Biochemist: The target is the collagen-like protein from Clostridium sporogenes: MICIPTCGRCTCPCGVTGPTGPQGITGPTGPQGVTGPTGPQGITGPTGPLVTANNARITNAAIQTVDTGDPVSLSTNNVINGTAISHTPGTPFIILEPDQTYYASYEAASNLGNAGQGSVILQFNLNGSLVGGTQSEFSNLQSLNLPASSRFSLSSAAVFNTPGGAPSVLTLSNASGHPITVEGANVNIIKLE

The starting minibinder is: MSDYEFYGPLKEDRLLYAIRKSYKDFKKIKEELDKKPGWTVTVIKQKGSSPDKDMYVFILTKN

The two are predicted to dock like this:
């Protein structure tokens, strides 16, 4: 007989597989030590006849300073297929058609923009509000004593729906509470349906 | 930067404008954009770290 005792002598099961803890997926742990994995594992469309014709890759290779609450600027439309995803180069605003389902991911290198302690936090916002589960964070605690020039890779992804009635605005935004630097911002979007 | 910035056509029937802050400038710009017959104006607020850093994104869609 195997009881899970984490809830102090309660009945089995103790509910240890309860709800997901706080959001705060720290996605930057790509497979470390894996040599040469390869280009993005994009969402391959569902099995069946549907082809994901609307997709985009939108980037900014440059270093930029981003104030807290501000979105990351994106300079380059590397890939834009179809009409459901649009973006004007140089803006932070990715425009998505209403009442659709999208997969989106981001990756960027960031630092604190100074030699201080604290967190670097990036997230997707849809219409100015957090897309749940897309917040990624690195914290430089005093015990780490990392050089001021250190850069940390931050990434996350989600599948989400856009509201009906009007287009939506997707942004990659600084949620750190202070300015940060961002380099190599890389956003991928696939419309699923 | 000026009161607002036209970011150009997103596609054939859709235009994008954005403005950083100033409720006064927002109101003026919205009044001007609302005068365009045949277009639907969608306004999406991008909340800033403080009210003076808010941005407003205007998406004009041709009817």

Structural biologist: Every structure and binding outcome here is a model's prediction, not a measurement.

Biochemist: The first round makes Ala18Val and Gln46Gly in the binder. What happens?

Structural biologist: Ala18, on strand 2, rests against target Phe93, while Gln46, on strand 3, grazes that ring and its surroundings. The variant is far less likely to bind, by the model, and cannot be placed reliably. Either substitution could be responsible.

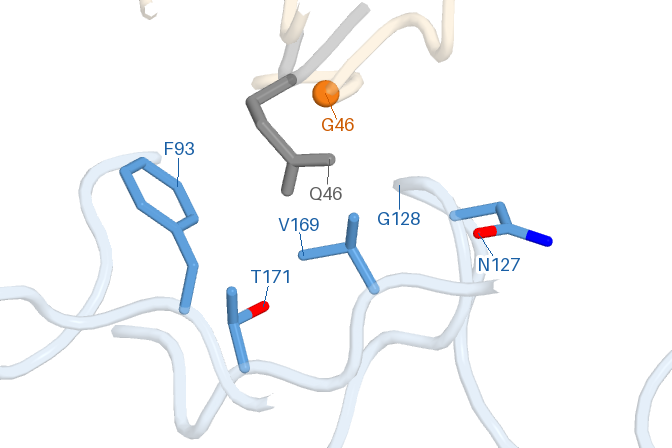
Gln46Gly, with the old residue gray, the new one orange, and target Phe93, Asn127, Gly128, Val169 and Thr171 blue. Here and below, any dashes link polar atoms that lie close in one sampled model; only those that persist from model to model count as bonds in the text.

Biochemist: What about Leu10Met, Arg14Met, Gln46Arg and Lys53Ser?

Structural biologist: Leu10 lies against target Ser86, His87 and Ile95, and Gln46 makes only glancing contacts. Arg14 and Lys53 form salt bridges with target Glu97 and Asp67, respectively. This comes out far behind in the prediction, with no dependable binding arrangement. Removing both charge pairs may contribute, but no substitution is isolated.

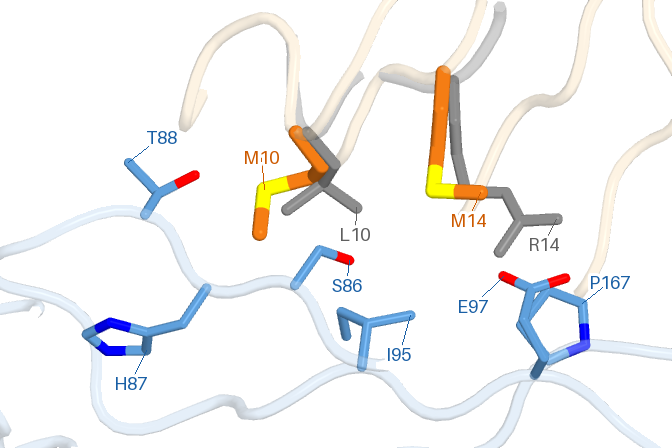
Leu10Met and Arg14Met laid onto the parent's pose, near target Ser86, His87, Ile95, Glu97 and Pro167.

Biochemist: And Tyr7His with Ile59Tyr?

Structural biologist: Tyr7, on strand 1, touches target Thr91, and Ile59, on strand 4, meets target Ile95 and Pro167. The variant is predicted to bind more weakly. His7 only brushes target Thr88. Tyr59 keeps its partners, but the binder shifts and its Lys11 loses target Thr83 and Glu97, perhaps because of the bulkier ring.

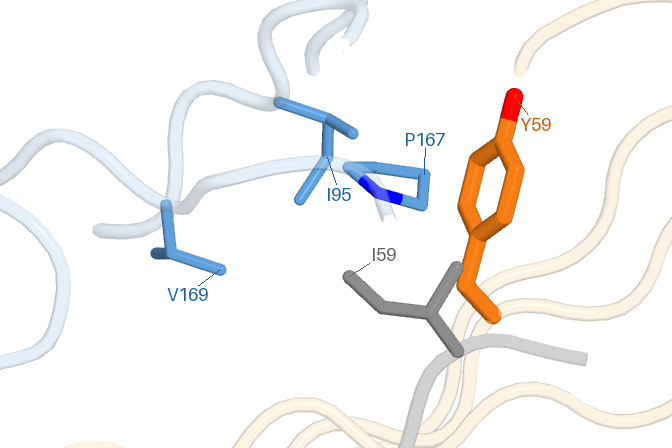
Ile59Tyr beside target Ile95, Pro167 and Val169.

Biochemist: How does Lys11Arg fare?

Structural biologist: Lys11, on strand 1, hydrogen-bonds to the backbone of target Thr83 and pairs with target Glu97. The substitution comes out ahead in the prediction and gives the new parent. Arginine keeps both interactions, while a shift brings binder Leu10 onto target Thr88 and binder Gln46 onto target Phe93. Its broad guanidinium group may span the two partners more comfortably.

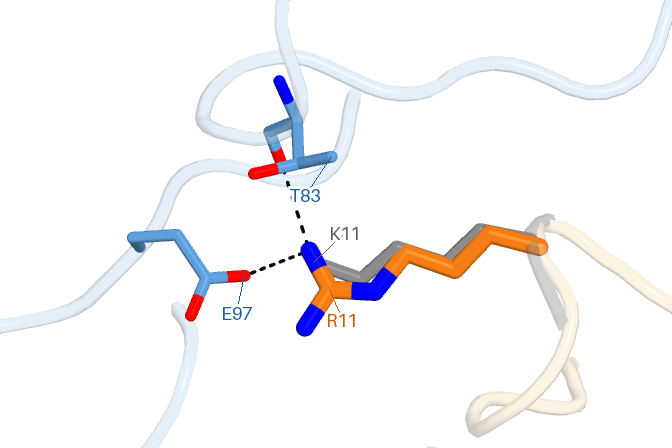
Lys11Arg with target Thr83 and Glu97, the old binder laid onto the new pose.

Biochemist: What do Leu16Glu, Arg20Lys, Glu32Arg and Lys53Asn do?

Structural biologist: Leu16, on strand 2, covers target Phe93, and loop residue Arg20 pairs with target Asp70. Glu32 and Lys53 have no lasting contact in this parent. Predicted binding is much weaker. Glu16 merely skims the target, and Lys20 fails to hold the salt bridge. That loss and a charge beside a hydrophobic patch are both plausible causes.

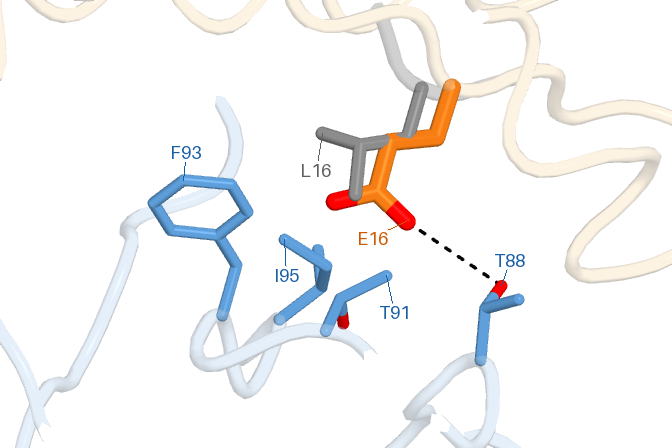
Leu16Glu near target Thr88, Thr91, Phe93 and Ile95.

Biochemist: And Arg14Leu alone?

Structural biologist: Arg14, on strand 2, pairs with target Glu97 and leans on target Pro167. By the model, the variant is less likely to bind. Leucine only grazes target Ser86 and Ile95, and binder Arg11 also loses Glu97 despite gaining other contacts. This acidic spot seems to need a positive partner.

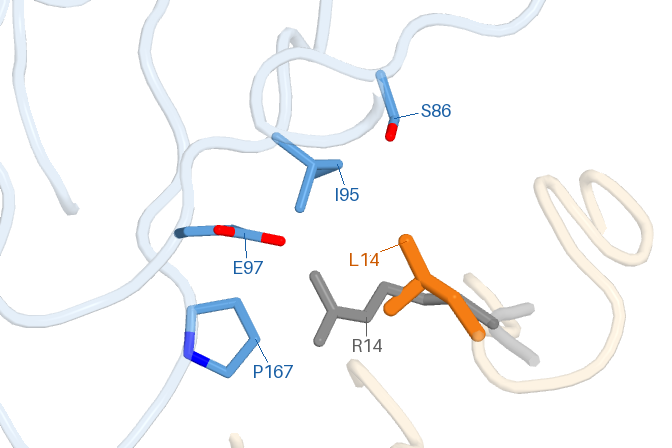
Arg14Leu among target Ser86, Ile95, Glu97 and Pro167.

Biochemist: What follows from Ser22Tyr and Val57Trp?

Structural biologist: Loop residue Ser22 has no regular partner, while Val57, on strand 4, sits against target Phe93 and Val169. The pair falls far behind in the prediction. Tyr22 gains nothing, Trp57 keeps only Phe93, and the binder adopts a different pose. The indole is probably too large for this space.

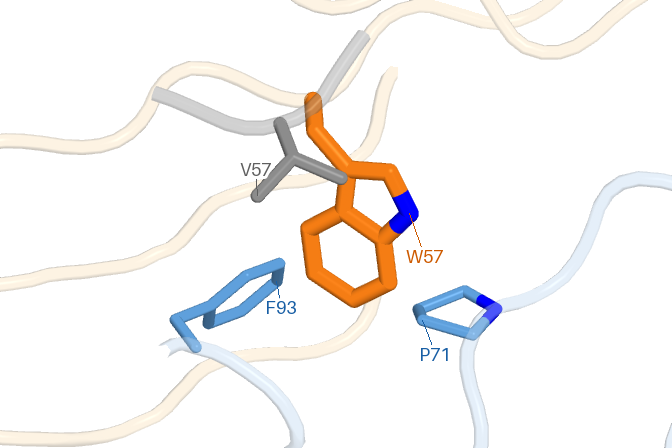
Val57Trp with target Pro71 and Phe93, the old binder laid onto the new pose.

Biochemist: How about Ser2Met with Arg20Gly?

Structural biologist: Both are in loops, and only Arg20 has a steady partner, target Asp70. This design is predicted to bind more weakly. Neither new residue holds the target, and the pose shifts. The missing salt bridge is the likelier cause, though the substitutions come together.

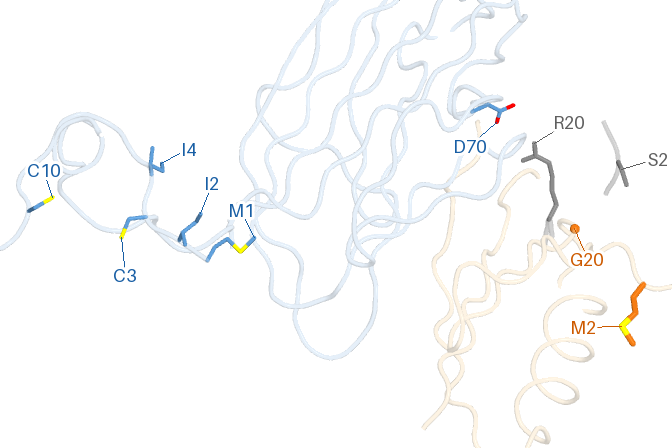
Arg20Gly and Ser2Met, with target residues including Met1, Ile2, Cys3 and Asp70.

Biochemist: This round combines Tyr4Trp, Asp13Trp, Lys36Ile and Lys53Ser. The result?

Structural biologist: Of these loop residues, only Tyr4 reaches the target, faintly, at its Pro19. The variant is much less likely to bind, by the model. Trp4 loses that touch, Trp13 brushes target Thr83 and Glu97, and Ile36 meets target Pro22. Binder Arg11 trades both its partners for the backbone of target Gly82, so Trp13 may be disturbing that polar site.

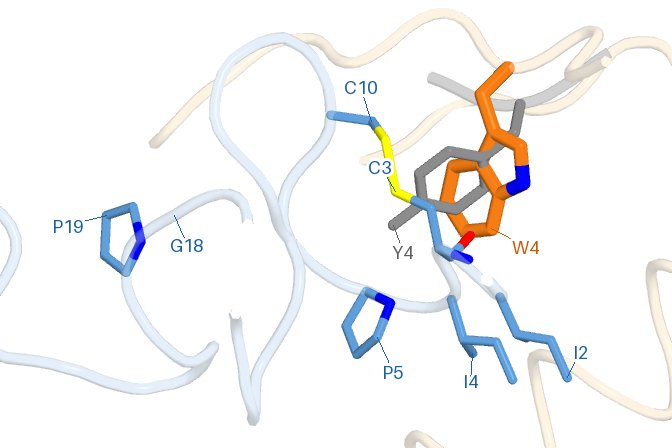
Tyr4Trp with target residues including Ile2, Ile4, Gly18 and Pro19.

Biochemist: What of Glu31Lys and Gln46Ile?

Structural biologist: Glu31, on the helix, has no stable contact, and Gln46 now lies against target Phe93. Together they give tighter predicted binding, and both are carried forward. The pose shifts, with Lys31 still free and Ile46 on Phe93. A nonpolar side chain plausibly suits the ring better than an amide, but its share is not isolated.

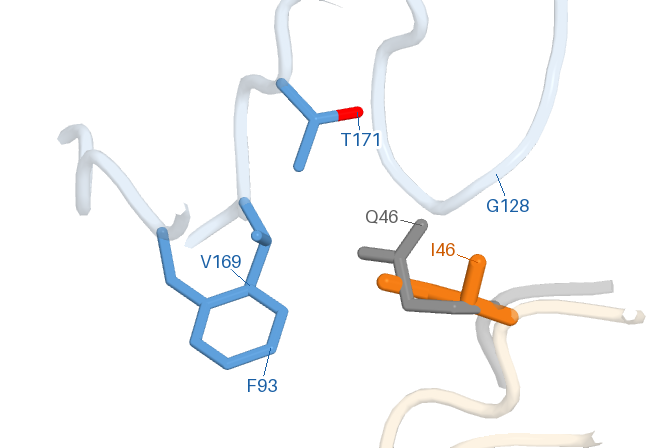
Gln46Ile beside target Phe93, Gly128, Val169 and Thr171.

Biochemist: And Phe6Tyr with Gly8Ser?

Structural biologist: On strand 1, Phe6 contacts target Thr91 and Phe93, and Gly8 just reaches target Thr88. This design is more likely to bind, by the model, and becomes the parent. Tyr6 lies on target Thr88 and Thr91, and Ser8 hydrogen-bonds to Thr88. Binder Tyr4 picks up target Phe93, while binder Leu10 leaves target Ser86 and His87. The added hydroxyls may suit this threonine-bearing loop.

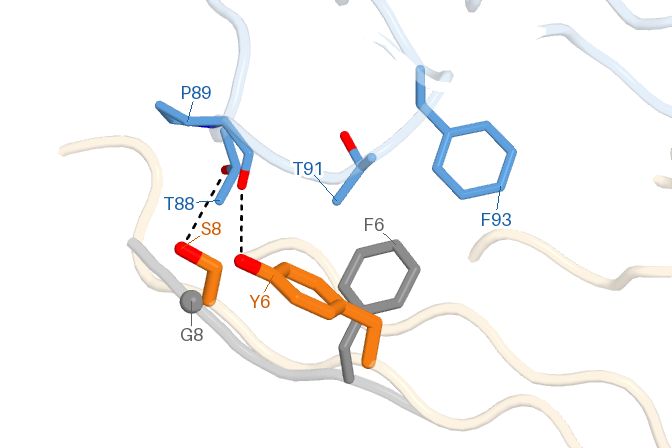
Phe6Tyr and Gly8Ser with target Thr88, Pro89, Thr91 and Phe93.

Biochemist: What happens with Met1Leu and Leu15Lys?

Structural biologist: Binder Met1 skims target Asp67, and Leu15, on strand 2, has no persistent contact. The variant comes out behind in the prediction. Neither new residue engages, yet binder Ser8 loses target Thr88 and binder Leu10 loses target Ile95. The effect looks indirect.

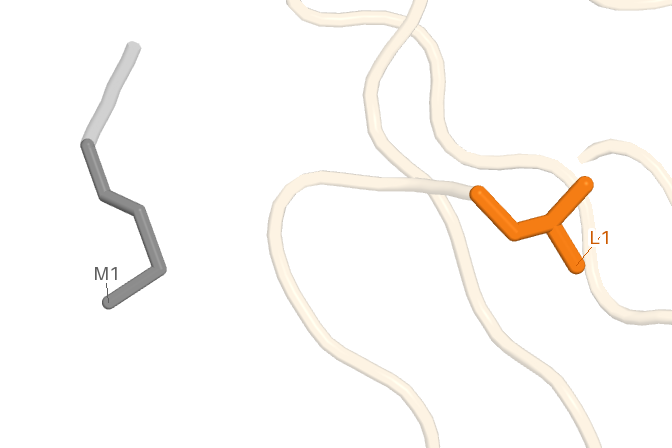
Met1Leu, the old binder laid onto the new pose, with no target residue close enough to draw.

Biochemist: And Ala18Leu by itself?

Structural biologist: Alanine's methyl group sits on target Phe93. With leucine, the design is predicted to bind far more weakly. Leu18 still touches the ring, but the binder shifts and its Tyr4 loses Phe93. There seems to be room only for a small residue, which also fits the round containing Ala18Val.

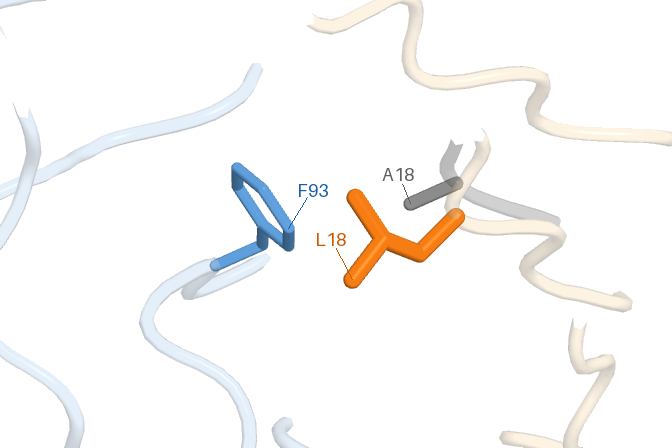
Ala18Leu against target Phe93.

Biochemist: How do Glu5Phe, Arg11Glu, Arg14Ile and Met55Leu fare?

Structural biologist: Glu5 has no steady partner, both arginines pair with target Glu97, and Met55, on strand 4, contacts target Pro71 and Phe93. The prediction puts this far behind. Leu55 keeps its contacts, Phe5 and Ile14 hold none, and Glu11 merely rests on target Thr83. Losing both salt bridges and placing an acid near Glu97 probably matters most.

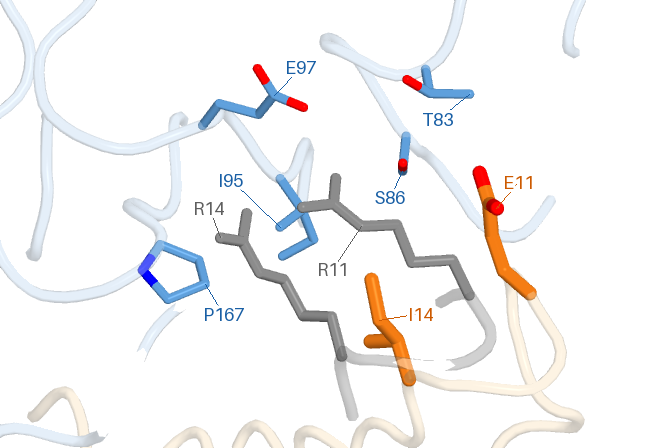
Arg11Glu and Arg14Ile near target Thr83, Ser86, Ile95, Glu97 and Pro167.

Biochemist: What about Lys47Tyr?

Structural biologist: This loop lysine lightly touches target Gly69. The substitution leaves the design less likely to bind, by the model. Tyrosine makes the same faint touch, so the contacts do not explain it.

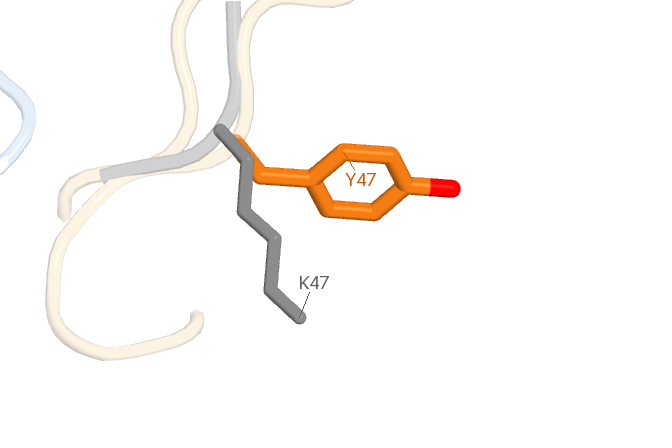
Lys47Tyr, with no target residue near enough to show.

Biochemist: And Tyr4Phe with Phe26Met?

Structural biologist: Tyr4 rests on target Phe93, while Phe26, on the helix, has no regular target contact. The variant comes out about level in the prediction, so the parent stays. Neither new residue engages, but binder Leu10 gains target His87 and binder Leu16 gains target Ile95, which may compensate.

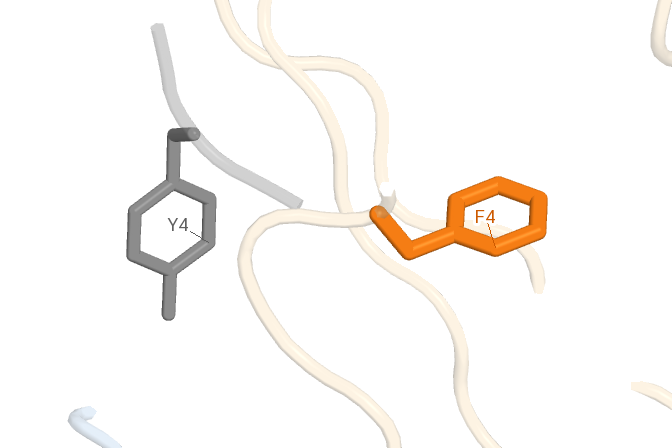
Tyr4Phe, the old binder laid onto the new pose, with no target residue in drawing range.

Biochemist: What does Gly48Arg do?

Structural biologist: Gly48 sits in a loop without a lasting partner. The variant is predicted to bind more weakly. Arg48 does form a salt bridge with target Asp70, but the binder shifts, gaining some contacts while its Tyr4 loses target Phe93. Perhaps the loop needs glycine's flexibility more than another charge pair.

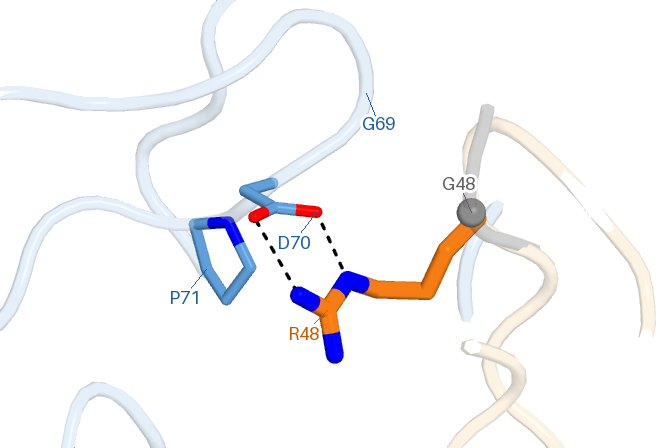
Gly48Arg beside target Gly69, Asp70 and Pro71.

Biochemist: How about Tyr7Glu, Pro9Lys, Glu12Asp and Lys24Glu?

Structural biologist: In this parent, none holds the target steadily: Tyr7 and Pro9 are on strand 1, Glu12 in a loop and Lys24 on the helix. The set comes out ahead in the prediction and is kept. Only Lys9 reaches the target, grazing its Thr88. As the pose shifts, binder Tyr6 gains target Pro92 and Phe93, and binder Leu10 regains target Ser86. Binder Tyr4, Met55 and Ile59 lose target Phe93, Pro71 and Ile95, respectively. Replacing proline might relax the strand, but no single substitution can take the credit.

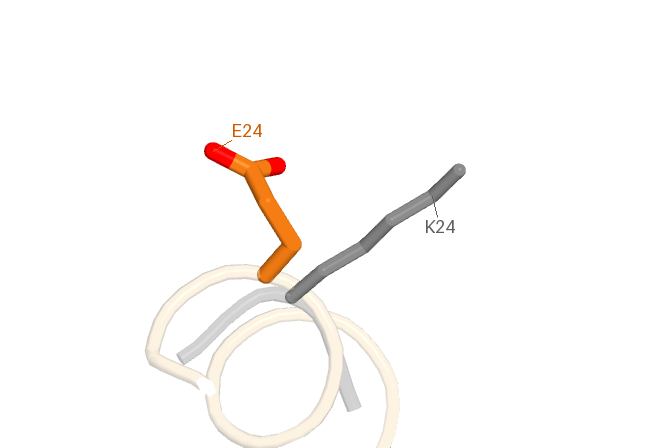
Lys24Glu, with no target residue close enough to appear.

Biochemist: Which design is best overall?

Structural biologist: That one, which is far more likely to bind than the starting design, by the model. It carries Phe6Tyr, Tyr7Glu, Gly8Ser, Pro9Lys, Lys11Arg, Glu12Asp, Lys24Glu, Glu31Lys and Gln46Ile, and its interface is confidently predicted.

Its sequence is: MSDYEYESKLRDDRLLYAIRKSYEDFKKIKKELDKKPGWTVTVIKIKGSSPDKDMYVFILTKN

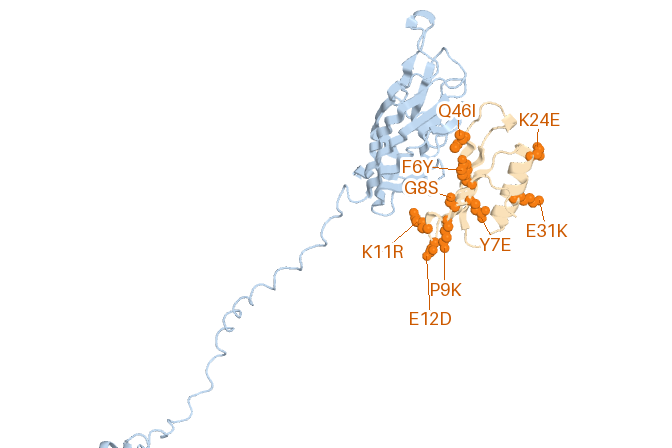
The whole final complex, with the target pale blue, the binder pale orange and side chains that differ from the start as orange spheres.

Biochemist: So what does this target want from a binder?

Structural biologist: The predictions favor a closely fitted, mostly nonpolar sheet face around target Phe93, made of binder Tyr6, Leu16, Ile46, Met55, Val57 and a small Ala18. Aliphatic side chains extend it, with binder Leu10 on target Ile95, and binder Ile44 and Ile59 on target Val169.

Around that core, they favor matched polar partners: binder arginines at 11 and 14 for target Glu97, another at 20 for target Asp70, and a small hydroxyl at 8 for target Thr88.

They disfavor extra bulk at binder positions 18 and 57, an acid at 11 or 16, and losing those arginines. The evidence is cleanest for Arg11, Arg14 and Ala18, which single substitutions test; the rest is inferred from combined substitutions and modelled contacts.